Target, Perlucin-like protein from Aphidini: MIFSKGNVFIITLTTFIVFDMTTNAANEETGTNPKQGSYNSGMYTTLTTMPTAKWNVVQSGSKQFYLGTFFKANWFDSMAFCRYHGMQLASITSEQENADVVKQMQDFGYSTDSHFWTSGNDLSNEGSFVWLGNGQNFRYTNWLTGEPNNVKDDKGNDEDCVEFWYKGEEGFKWNDKFCTFEANFICELV

Starting minibinder: LSERRRRKVRRMLKGSVKSKDIRKEFKKWLRRMKAKVDLGTPTGRRLHELIQLMIDVLDEQDKAEE

Folding the sequences together gives this model.
């Protein structure tokens, strides 16, 4: 028997449901929601009970990629969400993986000014980018022209997390962004 | 990790991962990743420190909710 806090129906099997009465009711929605709003804790709880069979997965070599499109979240929340569902934020380690993920995002209708988190970051050492998901330094890269840059926010915070950003005519390529920015995200199944 | 980096990571993570169940699974994964980093390299050592800091922040969040 497993249970957690909140408005919870306790089930005598090993399964439980977390339900927050202050959020929209959970919906078993298939497909994509490209215009989904910003994350909130109630929606996060609702989405975490969604059956994984409704998630779209694209095979790329030995990896499978899933697009997190139901809500936008900061980098930490995105990683934690992927992990809660047995996945991790994506590491893009080859031209083939990059092309497959870009095609998936475009096929789902994402374009101009779309943002998708990866596990890439230089949080541990400025300018030294690694994939948190595999612990390796970047080898393959696909940065937007002029990226990574040293743009800081109004408080002097660096852009330490790596995203796909559909910027102008370049399409989806990599950008460094402040980790608190809310974006869609890419999980990988390994 | 520099003290500046530690304060930045702590600040950003403090308001994140607010679901207790999700924090629990994330910490389990962070501990597995911490065990896998290559401590023989500077990159691995810095990642090990970063991961431990993230675990510490998430633990503090759990304590604050008890």
């Amino acid at each position: 028997m497993i249970f957690s806090k909140g408005n919870v129906f306790i089930i005598t099997l090993t399964t439980f449901i977390v339900f927050d009465m202050t959020t929209n009711a959970a919906n078993e929605e298939t497909g994509t929601n490209p215009k989904q709003g910003s994350y909130n804790s109630g929606m996060y709880t609702t989405l975490t009970t969604m059956p994984t069979a409704k998630w779209n997965v694209v095979q790329s070599g030995s990896k499978q990629f899933y697009l997190g499109t139901f809500f936008k979240a900061n980098w930490f929340d995105s990683m934690a969400f992927c992990r809660y569902h047995g996945m991790q934020l994506a590491s893009i380690t080859s031209e083939q993986e990059n092309a497959d993920v870009v095609k998936q995002m475009q096929d789902f209708g994402y374009s101009t000014d779309s943002h998708f988190w990866t596990s890439g970051n230089d949080l541990s050492n400025e300018g030294s980018f690694v994939w948190l998901g595999n612990g390796q330094n970047f080898r393959y890269t696909n940065w937007l022209t002029g990226e990574p840059n040293n743009v800081k926010d109004d408080k002097g915070n660096d852009e330490d997390c790596v995203e796909f950003w559909y910027k102008g005519e370049e399409g989806f390529k990599w950008n460094d962004k402040f980790c608190t920015f809310e974006a869609n995200f890419i999980c990988e199944l390994v | 990790l520099s003290e500046r980096r530690r304060r930045k990571v702590r600040r950003m993570l403090k308001g994140s991962v607010k679901s207790k169940d999700i924090r629990k699974e994330f910490k389990k994964w962070l501990r597995r990743m911490k065990a896998k980093v290559d401590l023989g390299t500077p990159t691995g050592r810095r990642l090990h420190e970063l991961i431990q800091l993230m675990i510490d922040v998430l633990d503090e969040q759990d304590k604050a909710e008890e």

Every structure and every verdict on binding here came from prediction, not from measurement.

## Design 1: R5K

R5K, in the binder's first helix, ranked lower than the starting design. Lysine kept the salt bridges to target E126 and D160, but lost arginine's packing against target L123 and E126 and its hydrogen bond to the L123 backbone. In this setting, the broad guanidinium group apparently supplied more than charge.

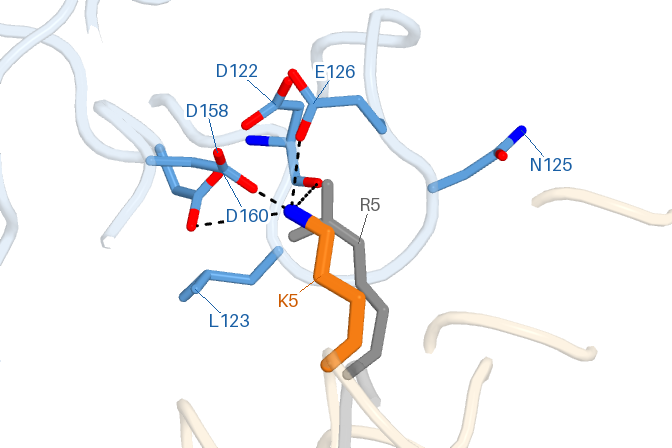
R5K near target L123, E126 and D160, with the old side chain gray, the new one orange and target residues blue. In every panel, a dashed line is a polar contact in that particular model; the text goes by what most predictions agree on, which may be fewer bonds.

## Design 2: M12E

M12E, further along that helix, was predicted to be harmful. Methionine had lain against target F76, C179 and T180, whereas glutamate reached only T180. A carboxylate was probably a poor match for this largely nonpolar patch.

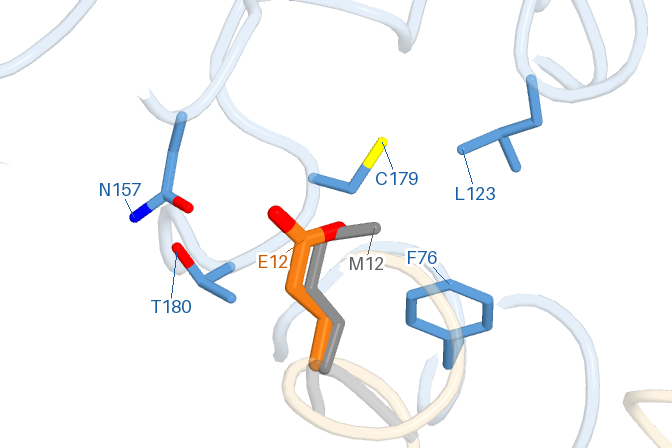
M12E beside target F76, C179 and T180.

## Design 3: L1M

L1M, at the binder's N-terminus, came out behind in the prediction. Both side chains rested on target S124. Binder R46 lost its own contact with that serine, but little else explained the result.

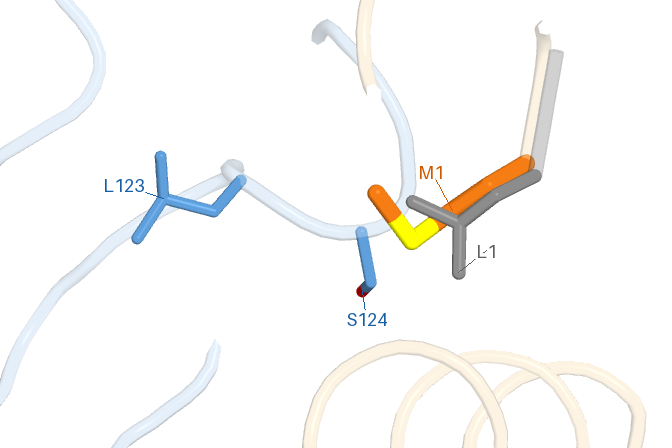
L1M with target L123 and S124.

## Design 4: R32E

R32E, in the second helix, ranked far higher and became the current lead. Arginine had placed a positive charge close to target R83. Glutamate made no steady contact in this model, so the gain most likely came from relieving repulsion.

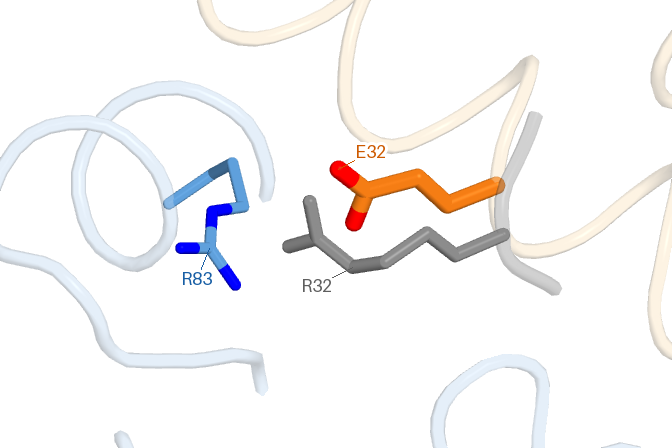
R32E and target R83.

## Design 5: L1P/R5N/V17K

L1P/R5N/V17K was predicted to bind far more weakly than the current lead, and could not be placed reliably. Asparagine lacked the charge with which binder R5 had engaged target E126 and D160, while lysine put a charge where loop residue V17 had met target F76 and A80. Either could have hurt, as could the proline.

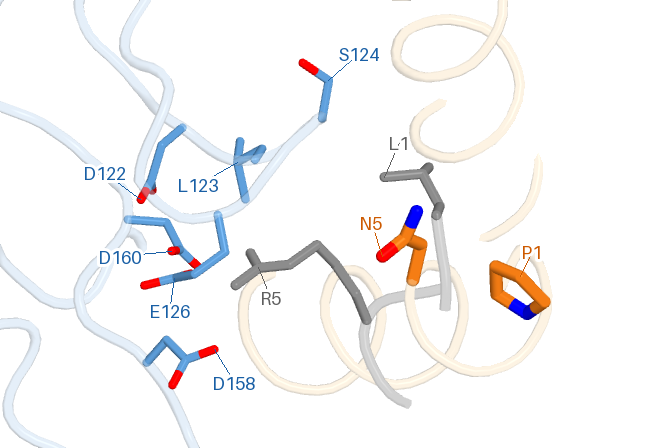
R5N and L1P near target S124, E126 and D160.

## Design 6: L1M/R5K/K28E

L1M/R5K/K28E came out ahead in the prediction, and all three mutations were carried forward. Binder M1 still touched target S124, and K5 formed salt bridges with target D122, D158 and D160. Position 28 had no steady contact before or after, although removing positive charge from the second helix may have helped. L1M and R5K had each ranked lower alone, but that was before R32E, so the credit could not be assigned to K28E.

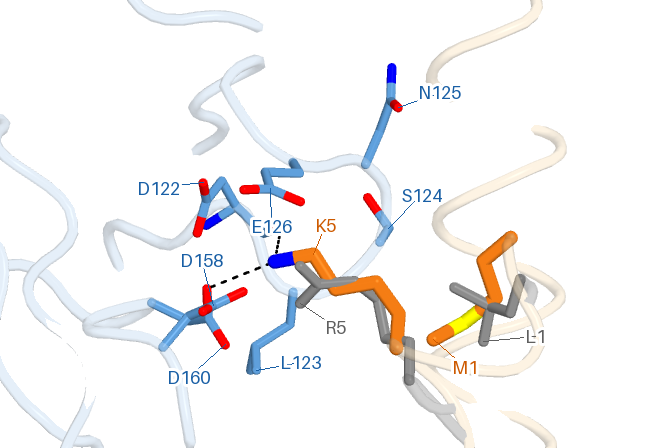
R5K and L1M with target D122, S124, D158 and D160.

## Design 7: R4Y/K5F/R46V

R4Y/K5F/R46V ranked far lower, leaving the binder's placement uncertain. In the current lead, R4 and K5 had paired with target aspartates, and R46 had lain against target S124 and N125. Uncharged rings could not form those salt bridges, a plausible part of the loss.

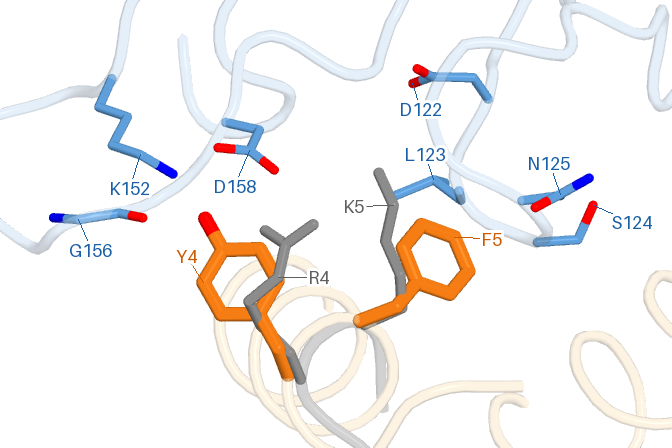
K5F and R4Y, laid onto the lead's pose, near target D122, K152 and D158.

## Design 8: W29Y/M33R/R46N/Q61M

W29Y/M33R/R46N/Q61M was predicted to bind more tightly and became the current lead. Tyrosine preserved tryptophan's packing against target M79, R83, Q88 and L132 and added a hydrogen bond to Q88. Binder R33 hydrogen-bonded to the backbone of target L132 and G133, which methionine had only grazed, and binder E32 now paired with target R83.

In the third helix, N46 kept contact with target S124 but not N125, and position 61 remained without a steady partner. The second helix's new polar bonds were a likely source of the gain, though no mutation was tested alone.

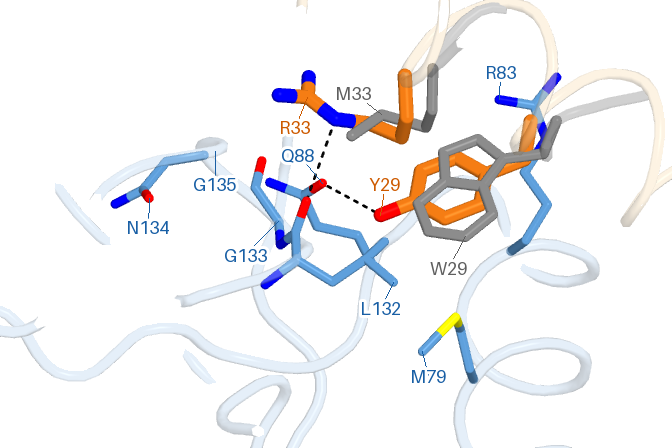
W29Y and M33R with target M79, R83, Q88, L132 and G133.

## Design 9: R4K/V17I/I22L/L47I

R4K/V17I/I22L/L47I was predicted to be harmless but brought no gain, so the current lead stayed. Binder K4 lost the salt bridge to target D158, and I17 kept valine's contacts. Binder L22 exchanged target A80 for T48 and F81, while I47 added target V130. These nonpolar sites seemed to tolerate modest changes of shape.

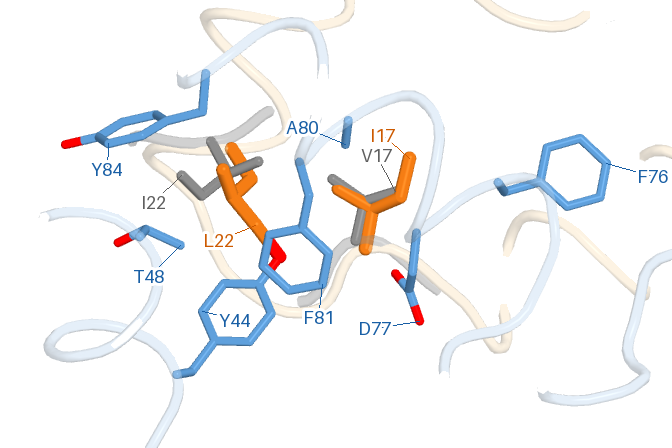
I22L and V17I among target Y44, F76, A80, F81 and Y84.

## Design 10: K8E/Y29F/R33A/N46Q

K8E/Y29F/R33A/N46Q fell far behind in the prediction. It reversed a charge facing target D158 and D160 and removed the hydrogen-bonding groups at binder positions 29 and 33. The binder shifted, bringing F29 against target F9, I10 and L13, perhaps because too little held it in its former place.

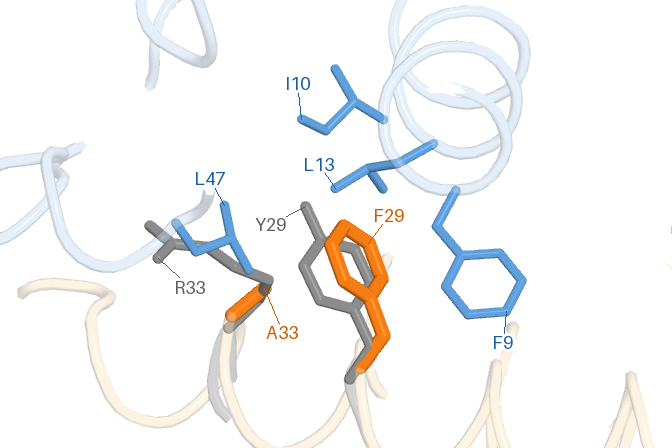
Y29F and R33A near target F9, I10 and L13, with the lead laid onto this design's pose.

## Design 11: K5R/M12L/Y29W

K5R/M12L/Y29W ranked far below the current lead. Arginine gained hydrogen bonds to the backbone of target D122 and L123, and tryptophan still bonded to target Q88. However, leucine missed target C179, and binder E32 lost its salt bridge to target R83. These mixed changes did not clearly explain so large a drop.

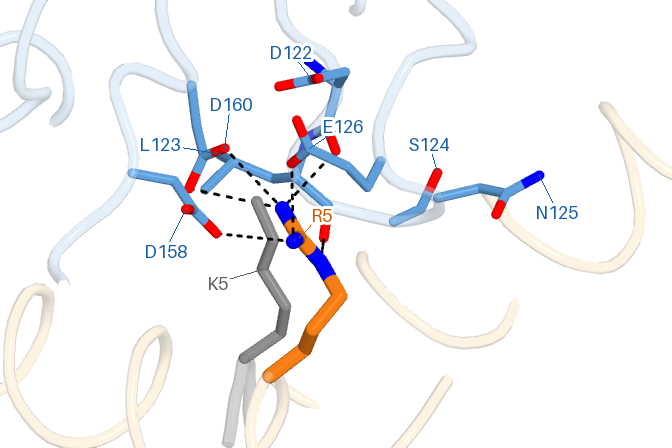
K5R with target D122, L123, E126, D158 and D160.

## Design 12: K5Y/S16Q/Y29W

Predicted binding was far weaker with K5Y/S16Q/Y29W, and no dependable pose emerged. Tyrosine removed the charge that had paired with target E126 and D160, while larger side chains replaced the binder's hydrogen-bond partners for target N74 and Q88. Their effects could not be separated.

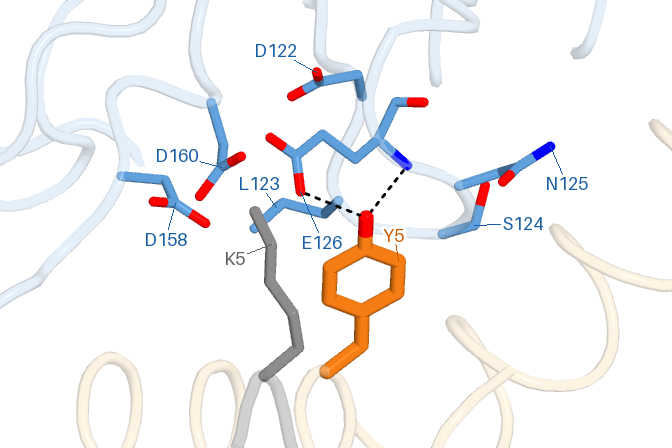
K5Y near target E126, D158 and D160.

## Design 13: K8S/L13S/E28N/N46R

K8S/L13S/E28N/N46R was predicted to be very harmful. The binder lost the salt bridges from K8 to target D158 and D160 and from E28 to target R83, along with L13's packing against target F76. It adopted a different pose, with R46 hydrogen-bonded to target N137, possibly because several anchors went at once.

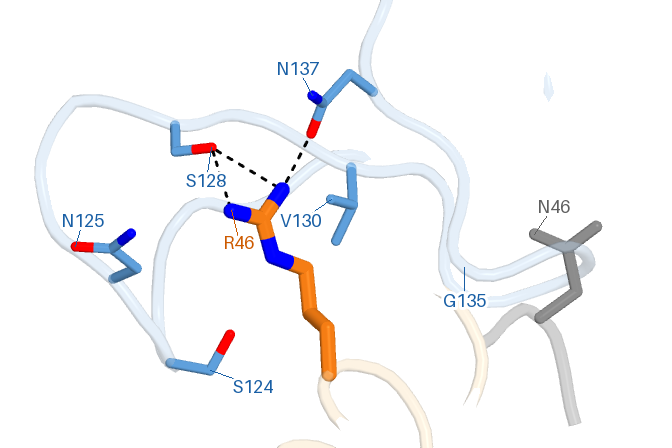
N46R near target S124 and N137, with the lead laid onto this design's pose.

## Design 14: K8A

K8A ranked about level with the current lead and was not kept. Alanine gave up the salt bridges to target D158 and D160 and merely brushed N157. Either those bridges added little, or new packing of binder L47 and I51 against target L132 made up for them.

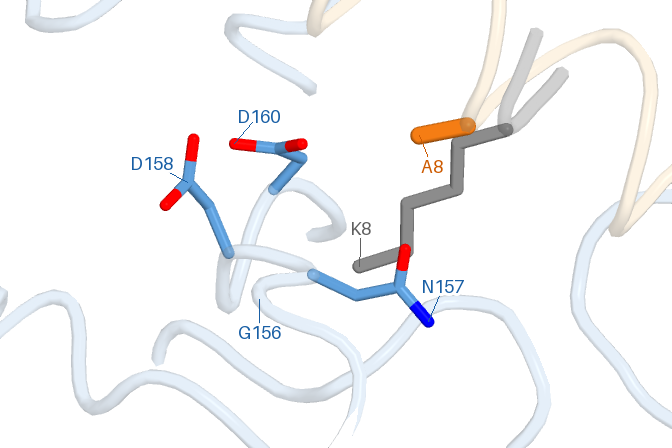
K8A beside target N157, D158 and D160.

## Design 15: S16L

S16L, in the loop after the first helix, ranked lower. Leucine traded serine's hydrogen bond to target N74 for contact with F76 and T180, and binder V17 lost its packing against target F76 and A80. The added bulk may have unseated the loop.

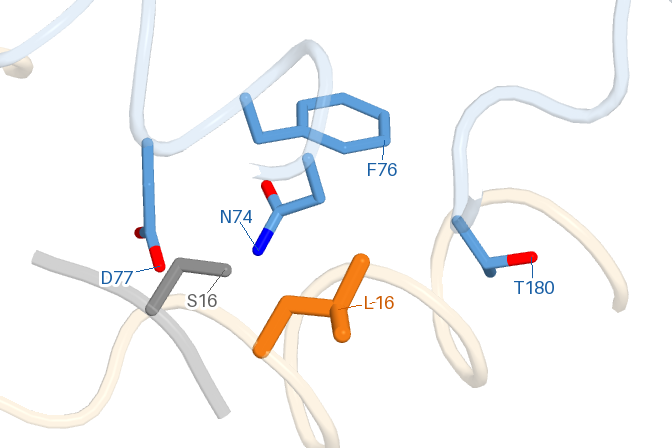
S16L with target N74, F76 and T180.

## Design 16: M12P/S19D/I22V/I51L

The prediction put M12P/S19D/I22V/I51L far behind, without a trustworthy pose. Proline removed the methionine lying on target F76 and probably distorted the first helix. Valine shortened a side chain that had met target Y44, A80 and Y84, whereas binder S19 and I51 had no steady contacts to lose.

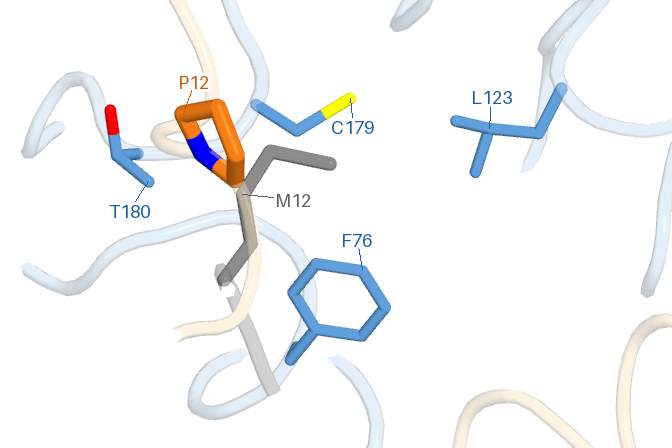
M12P, laid onto the lead's pose, near target F76, C179 and T180.

## Design 17: Y29F/R33H/N46R

Y29F/R33H/N46R was predicted to bind far more weakly. Phenylalanine kept tyrosine's packing but lacked the hydroxyl for bonding to target Q88. Histidine bonded to target Q88 and G133 but not to the L132 backbone, and binder position 46 moved from target S124 to N125. The rearranged hydrogen bonds may have mattered, but hardly explained the size of the loss.

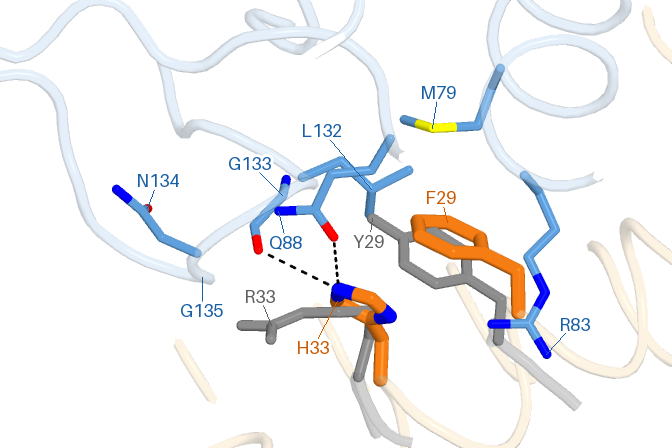
Y29F and R33H with target Q88, L132 and G133.

## Design 18: K8N/S16Y/R33S

K8N/S16Y/R33S ranked below the current lead. Asparagine replaced lysine's salt bridges with a hydrogen bond to the backbone of target G156, and serine lost arginine's bonds to target L132 and G133. Binder Y16 held target N74 through its own backbone, while neighbouring V17 lost contact with target D77 and A80. Since K8A had been neutral, positions 16 and 33 were the likelier causes.

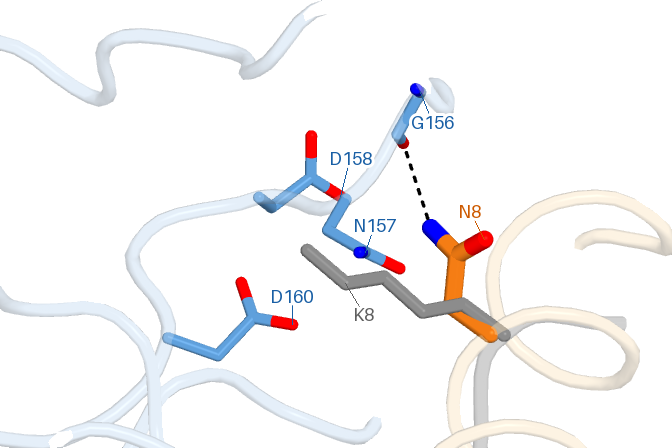
K8N near target G156, D158 and D160.

## What the predictions favored

The best design overall was design 8, which carried L1M/R5K/K28E/W29Y/R32E/M33R/R46N/Q61M and ranked far higher than the start.

Its sequence: MSERKRRKVRRMLKGSVKSKDIRKEFKEYLRERKAKVDLGTPTGRNLHELIQLMIDVLDEMDKAEE

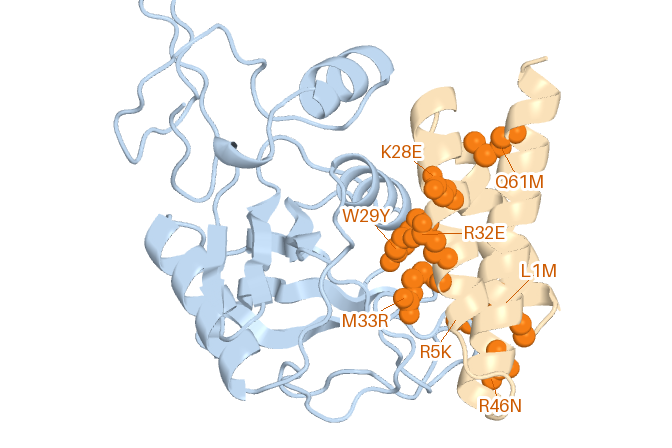
The whole final complex, with the target pale blue, the binder pale orange and side chains that differ from the start as orange spheres.

The confidently modelled interface rested on nonpolar side chains: binder M12, L13, V17 and M54 around target F76, and binder I22 and F26 against target Y44, M79, A80 and Y84. Around them, the predictions favored complementary charge, with binder E28 and E32 facing target R83 and a basic residue at position 5 facing target E126 and D160. They also favored hydrogen bonds from a small serine at 16 and, on the evidence of combined mutations only, tyrosine at 29 and arginine at 33.

Alanine at binder position 8 and conservative exchanges at 17, 22 and 47 were tolerated. The predictions argued against positive charge at 32, glutamate at 12 and bulk at 16, and every design with an uncharged residue at 5 ranked far lower, though each also carried other mutations.